Q: A tryptophan sits in a loop at the binding site of this target, a bacterial redoxin domain-containing protein.

The target sequence is: MTERKVIPTGRKVKDFRLKDQDGEDFRLAAYRGNRILLSFHPLAWTPVCALQMKDLEKKYRTFQKFNTLAVGLSVDSVPCKAAWAKSMKLRHTRILADFWPHGGVAKSLGILRPEGFSERANILLDETGNVVFTKVYLIRQVPDLSEILAVLGA

The starting 68-residue minibinder is: EEVTPEEIAEGKKLYAKYAKKLAKAKTPKDWARLYDQFQLEAAGNAFGLMKGHELFRKILKRNFGIEP

Structure prediction before any mutation:
Amino acid sequence: MTERKVIPTGRKVKDFRLKDQDGEDFRLAAYRGNRILLSFHPLAWTPVCALQMKDLEKKYRTFQKFNTLAVGLSVDSVPCKAAWAKSMKLRHTRILADFWPHGGVAKSLGILRPEGFSERANILLDETGNVVFTKVYLIRQVPDLSEILAVLGA
Amino acid sequence: EEVTPEEIAEGKKLYAKYAKKLAKAKTPKDWARLYDQFQLEAAGNAFGLMKGHELFRKILKRNFGIEP
């Protein structure tokens, strides 16, 4: 079972509502008018996931220039996200708890693994919520954000 | 912030508790359910969360051959 049924380009992502590391709601539809990078990772507290989230944080101003909000997502709970975000010193990047129902957003996008955690994936949405870039990475691969930035700048 | 001796002791107890529960987990659904329970129980204990994530990752490798 190696084929992923990840949401393809051209598809509109259904609205969802998740809490971030501060317990604040993130409702996808509230951000129509912005581009949205949904950056999924397997589990908190692992080295590759930390690098992935820190890379989003480093590129915060660049994402702003492109009218883009980048958020991290995984099945980890809000308390886990809070402790982890503090340890990484995230100041601008929200990390969303796809915790209940377990991995529900990841499942709806075709990237919830049978083991119960998300694939490592970047899914970029345009201003109307349509997928314009989607990629699943090897679990140990730190995504190179330059490919996302190339799409945003095109 | 500093990890207290009490947090360390509690984290070690949670680790042992969930290692025992994970030994009985037969399916990915079992693992995921236990992971959710663990995260709620370990809330407020950063040491326990860190060590428990090590445990849950170890079991993923052992049971499913996956290293996230």

How do they meet?

A: The binder's second and third helices and its tail lie against that tryptophan, the target's W45, and the surrounding surface. Every structure and binding effect here comes from computational prediction, not from an experiment.

Q: Binder H53 rests on target W45, and binder I66 on target E115. What is the net effect of H53→K with I66→T?

A: A predicted loss in binding, so the starting sequence remains the working design. No reliable placement emerges, and neither mutation can be blamed alone.

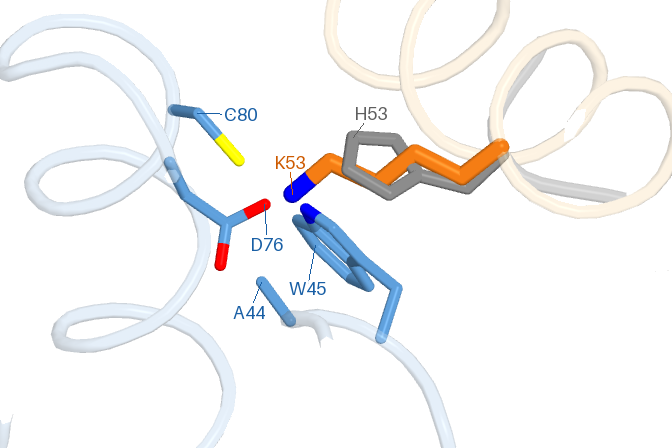
H53→K overlaid on the earlier pose near target W45 and D76, with the old side chain gray, the new one orange and target residues blue. Only one of the repeated predictions is pictured each time, with dashes for its possible hydrogen bonds; only those that persist from model to model count as bonds in the text.

Q: Binder Q39 touches target D76 and hydrogen-bonds to the S77 backbone, while L40 meets target F99 and P68 meets target P42 and L43. Do Q39→E, L40→Y and P68→Q tighten the hold?

A: Seemingly not; the predicted grip loosens. The complex is too uncertain to show why.

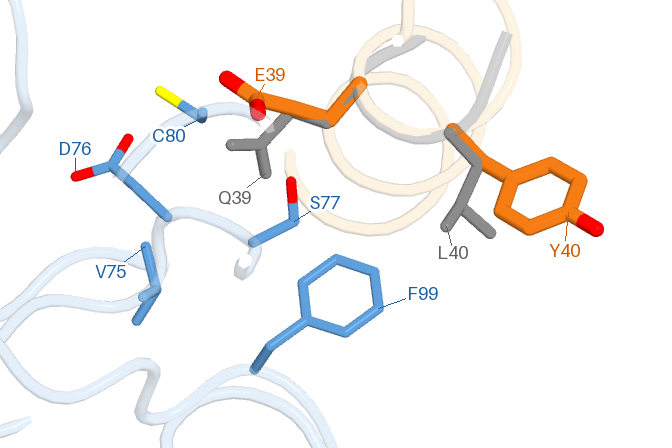
Q39→E and L40→Y overlaid on the earlier pose near target D76, S77 and F99.

Q: Binder E67 forms a salt bridge with target R140. Is E67→L, with Q39→K beside target S77, likely to make the binder stickier?

A: No, it is predicted to be less sticky. There is no dependable pose, though leucine cannot keep the salt bridge, which may contribute.

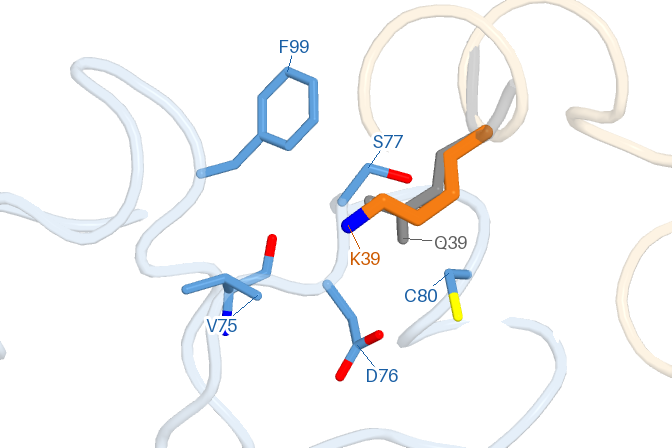
Q39→K overlaid on the earlier pose near target D76 and S77.

Q: Binder R57 lies against target T46. What is the net effect of R57→F with Q39→N at the target's S77?

A: A net loss in modelled binding. Asparagine may be too short to reach S77, but the placement is uncertain and the two effects cannot be separated.

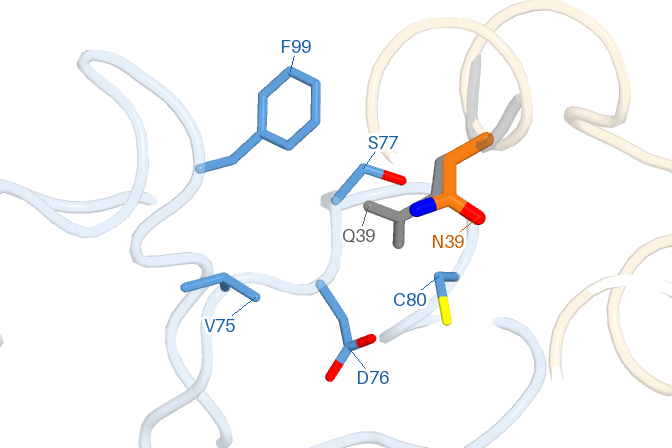
Q39→N overlaid on the earlier pose near target S77 and C80.

Q: Binder D36 touches target F99 and hydrogen-bonds to target H102. Does the binder hold tighter with D36→V, plus Q39→E at target S77 and E67→N at target R140?

A: Seemingly yes, by prediction, and this becomes the working design. V36 lies against both target rings. E39 hydrogen-bonds to the side chain and backbone of target S77, despite the like charge of D76 nearby. N67 touches R140 without the salt bridge, while binder E1 gains one with target K86. The added packing and hydrogen bond may explain the gain, but Q39→E also appears in a losing combination, so no mutation takes sole credit.

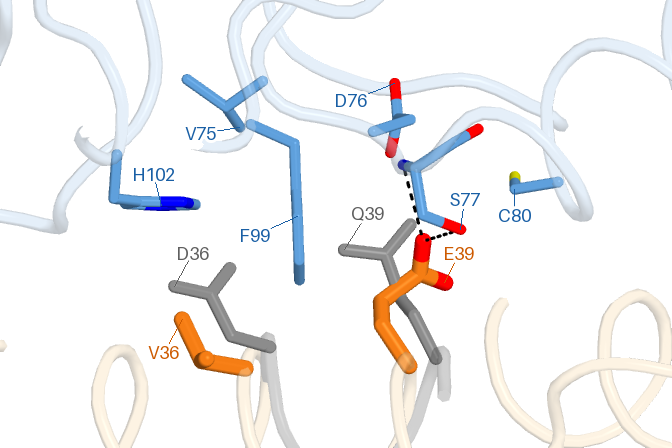
Q39→E and D36→V with target D76, S77, F99 and H102.

Q: Binder W31 sits against target L43 and F117. Is W31→K likely to make it stickier?

A: No, it is predicted to be far less sticky, with no trustworthy pose. A charge is probably unwelcome beside those nonpolar side chains.

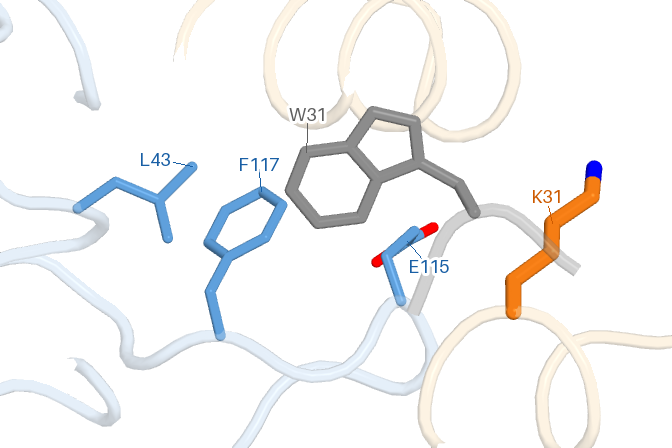
W31→K with target L43, E115 and F117.

Q: Binder E1, E39 and L40 meet target K86, S77 and F99 respectively. What is the net effect of E1→R, E39→P and L40→I?

A: A large predicted loss, with no settled placement. Proline may disrupt the second helix and cannot keep glutamate's hydrogen bonds, while arginine could repel K86.

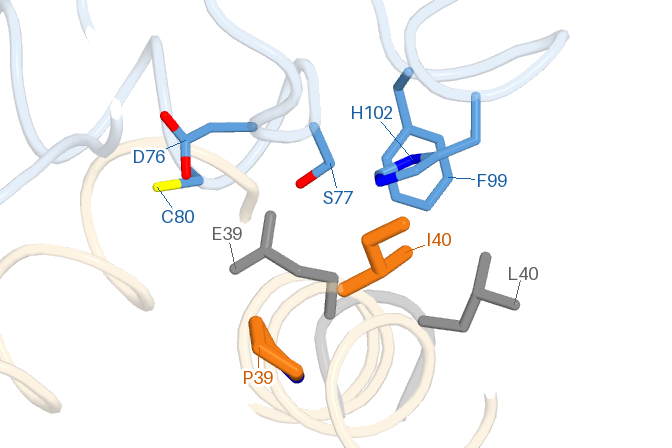
E39→P and L40→I overlaid on the earlier pose near target S77 and F99.

Q: The binder's terminal P68 now touches target P42 and I139. Does P68→I hold on more tightly?

A: Seemingly yes, with a much tighter predicted grip, and the mutation is carried forward. I68 keeps both contacts and adds target L43 and T46. Its branched hydrocarbon side chain probably fills this largely nonpolar patch better than proline's compact ring.

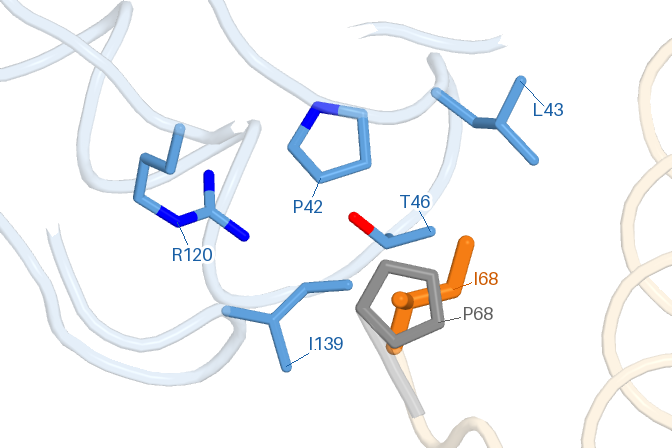
P68→I with target P42, L43, T46 and I139.

Q: Binder M50 leans on target W45, and N67 hydrogen-bonds to target R140. Are M50→I and N67→D likely to add stickiness?

A: No, the computed binding is far weaker. I50 still meets W45 and D67 forms a salt bridge with R140, so the contacts do not explain the drop.

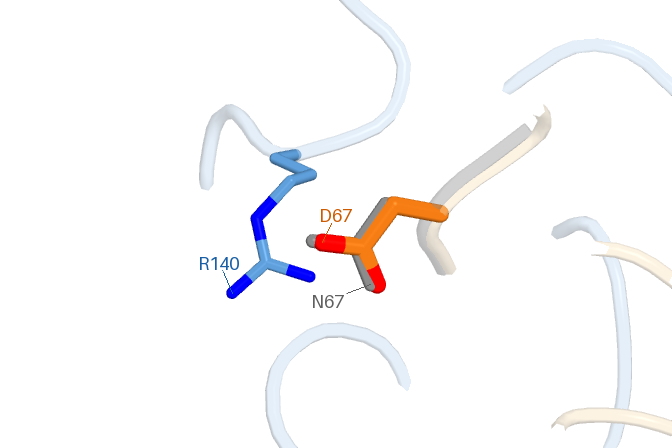
N67→D with target R140.

Q: Binder W31 touches target L43, E115 and F117, while Y35 touches target L43 and H102 and hydrogen-bonds to D76. What is the net effect of W31→M with Y35→F?

A: A predicted gain, and both join the working design. M31 only grazes E115. F35 loses the hydrogen bond but nestles against target L43, V75, D76 and H102. Binder H53 and I66 pick up target A44 and F117 respectively, so the binder may settle more comfortably overall. The tryptophan at 31 appears dispensable.

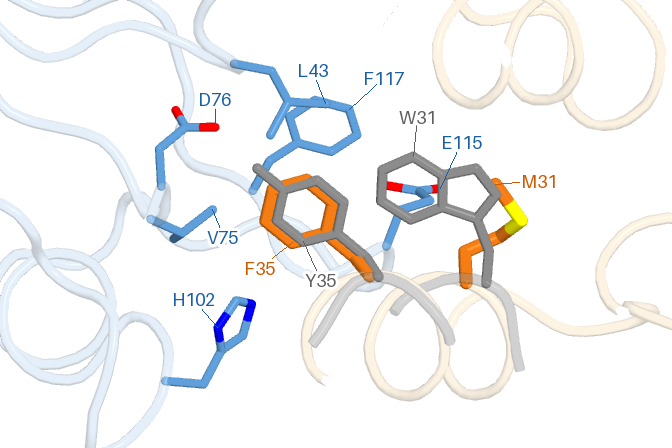
Y35→F and W31→M with target L43, V75, D76, H102 and E115.

Q: Binder E39 hydrogen-bonds to target S77 and touches C80 and F99. Does E39→I tighten the hold?

A: Seemingly not; the modelled grip loosens sharply. I39 still touches S77 and F99 but loses the hydrogen bonds. This single mutation suggests that they outweigh any repulsion from target D76.

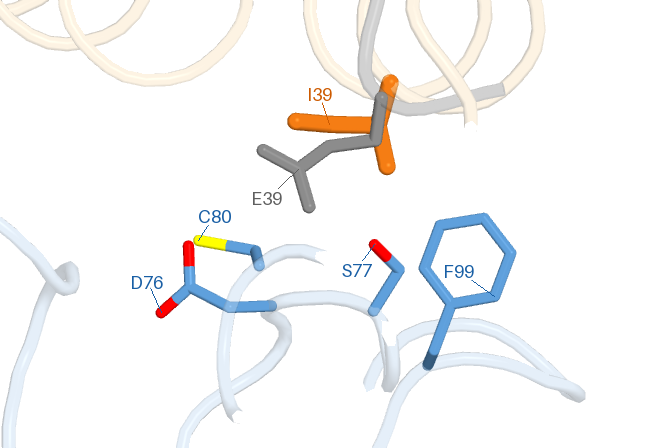
E39→I with target D76, S77, C80 and F99.

Q: Binder N67 hydrogen-bonds to target R140. Is N67→V likely to be stickier?

A: No, predicted binding is about unchanged, and N67 stays. Valine touches R140 without the hydrogen bond, which suggests that bond adds little.

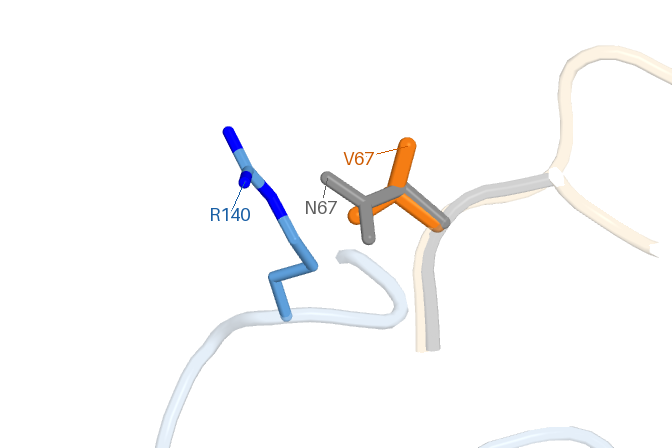
N67→V with target R140.

Q: Binder L60 rests on target E115 and F117. What is the net effect of L60→F?

A: Essentially none is predicted, so L60 stays. Phenylalanine meets the same residues, apparently finding no use for its extra bulk.

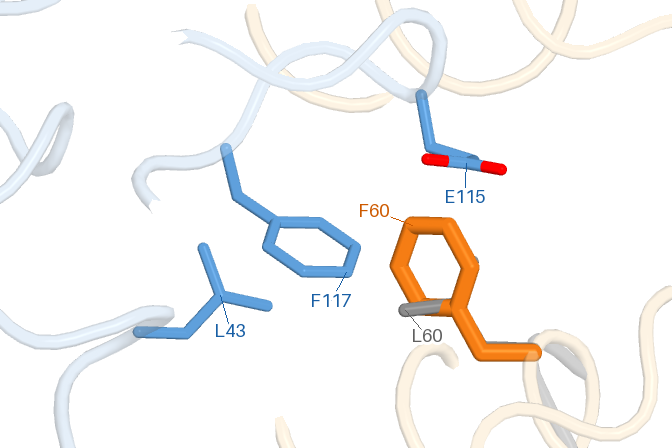
L60→F with target E115 and F117.

Q: Binder H53 touches target A44 and W45 and hydrogen-bonds to D76. Does the hold tighten with H53→M, plus E1→Q at target K86 and E39→L at target S77?

A: Seemingly not; the predicted grip is far looser, with no reliable pose. Removing a salt bridge and the hydrogen bonds of two side chains together is a plausible cause.

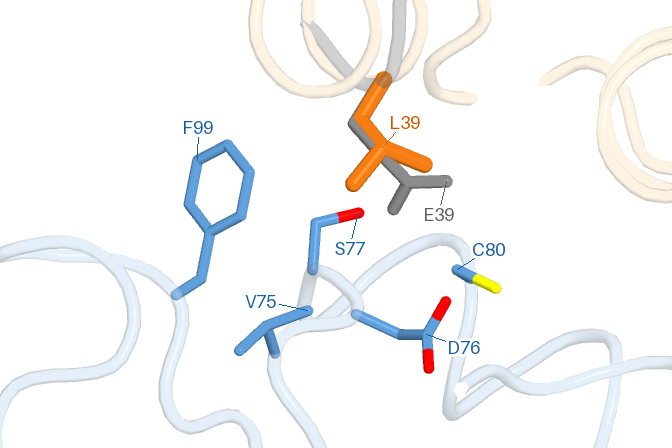
E39→L overlaid on the earlier pose near target D76 and S77.

Q: Binder F35 lies against target L43, V75, D76 and H102, and L49 against target C80. Are F35→A and L49→W likely to make it stickier?

A: No, it is expected to be far less sticky. W49 reaches target W45, P79 and C80, but A35 has no stable contact, and binder A43 leaves P79. Either the vacated space or the bulky new ring could be responsible.

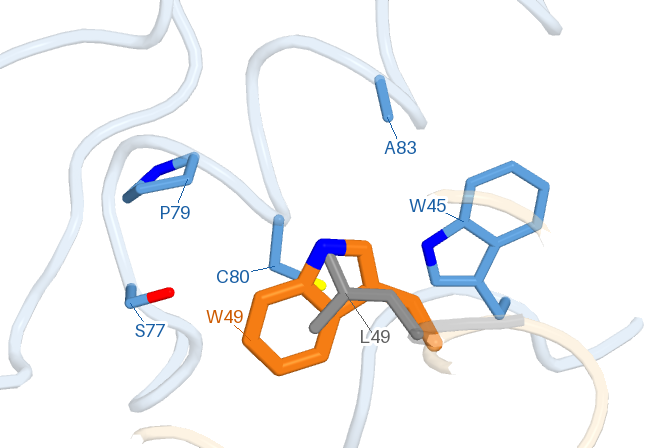
L49→W with target W45, P79 and C80.

Q: What is the net effect of M50→I alone, where the binder's methionine meets target W45?

A: A predicted loss, although I50 still touches W45. Flexible methionine may fit the ring better than branched isoleucine. This mutation may therefore account for some of the earlier loss alongside N67→D.

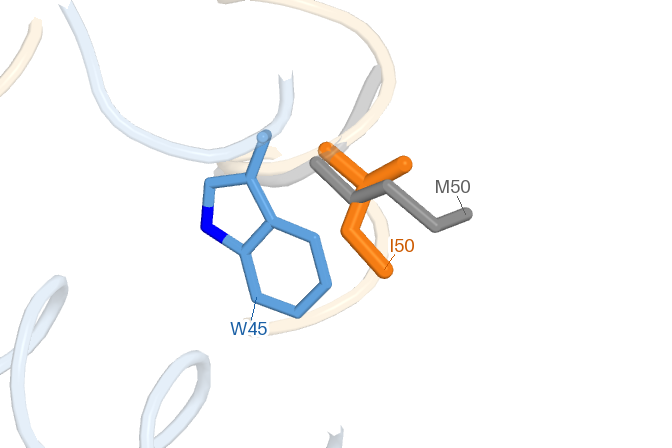
M50→I with target W45.

Q: Binder P28 touches target P114 and E115. Does P28→K, with E39→F at target S77, hold on more tightly?

A: Seemingly not; the computed grip is much weaker and the placement unresolved. Losing the S77 hydrogen bonds would fit, though P28→K may also contribute.

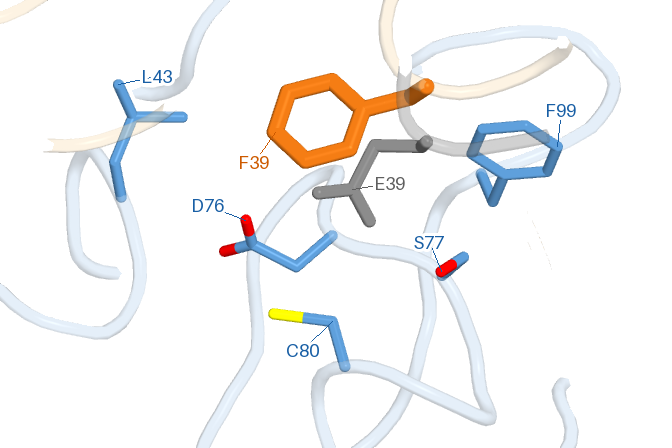
E39→F with target D76, S77 and F99.

Q: Binder F35 sits by target L43 and H102, and N67 hydrogen-bonds to target R140. Are F35→N and N67→D likely to make it stickier?

A: Yes, it is predicted to be stickier, and both are kept. D67 forms a salt bridge with R140, while N35 only brushes target L43 and D76. Binder A46 and L49 gain contact with target W45, though binder E39 and A43 lose some packing. The charge pair and a shift toward W45 may both help, but neither mutation is tested alone.

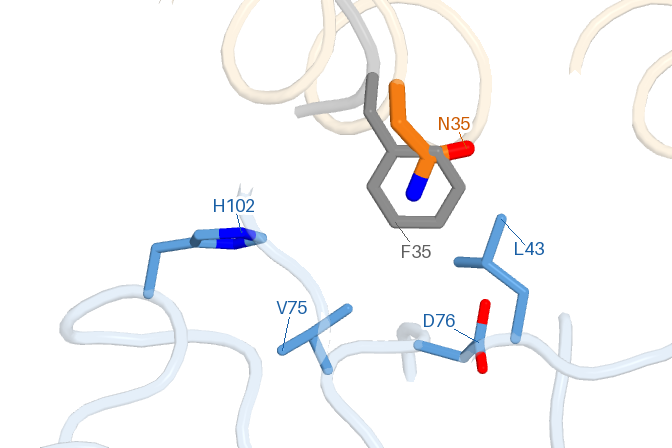
F35→N with target L43, V75, D76 and H102.

Q: Binder R57 touches target T46 and P47, near the like charge of R140, and I68 meets target P42, L43, F117 and I139. What is the net effect of R57→F with I68→P?

A: A large predicted loss, with no dependable pose. Undoing the favorable isoleucine probably matters, although R57→F appears only in losing variants and may share the blame.

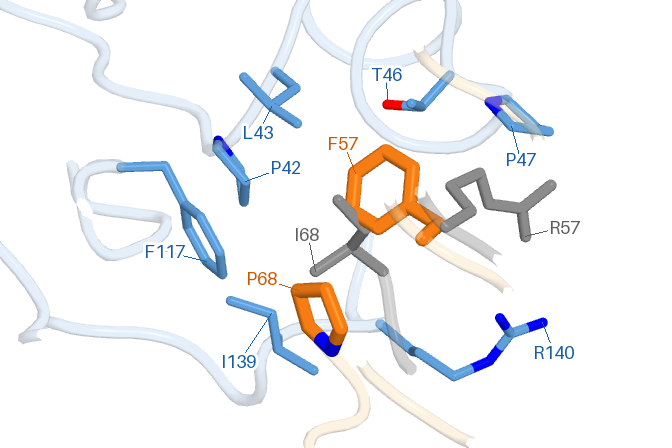
I68→P and R57→F overlaid on the earlier pose near target P42, L43, T46 and I139.

Q: Which design comes out best overall?

A: The working design carrying W31→M, Y35→N, D36→V, Q39→E, E67→D and P68→I relative to the start. It is predicted to bind far better, with a confidently modelled interface.

Its sequence is: EEVTPEEIAEGKKLYAKYAKKLAKAKTPKDMARLNVQFELEAAGNAFGLMKGHELFRKILKRNFGIDI

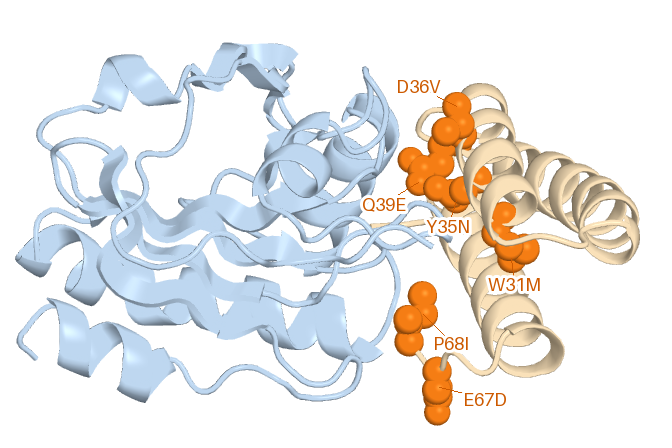
The whole final complex, with the target pale blue, the binder pale orange and side chains that differ from the start as orange spheres.

Q: What does this target want from a binder?

A: The predictions most clearly favor isoleucine at binder position 68 for the target's P42, L43 and I139 patch, glutamate at 39 to hydrogen-bond with target S77, and methionine at 50 against target W45. Single mutations support each choice.

With less direct support, they favor binder A46, L49 and H53 around W45, nonpolar V36 and L40 on target F99, L60 and I66 on target F117, and acidic residues at 1 and 67 facing target K86 and R140. Binder positions 31 and 35 need not be aromatic.

They disfavor lysine at 31, a hydrophobic replacement at 39 and isoleucine at 50, and extra bulk at 60 brings no predicted benefit.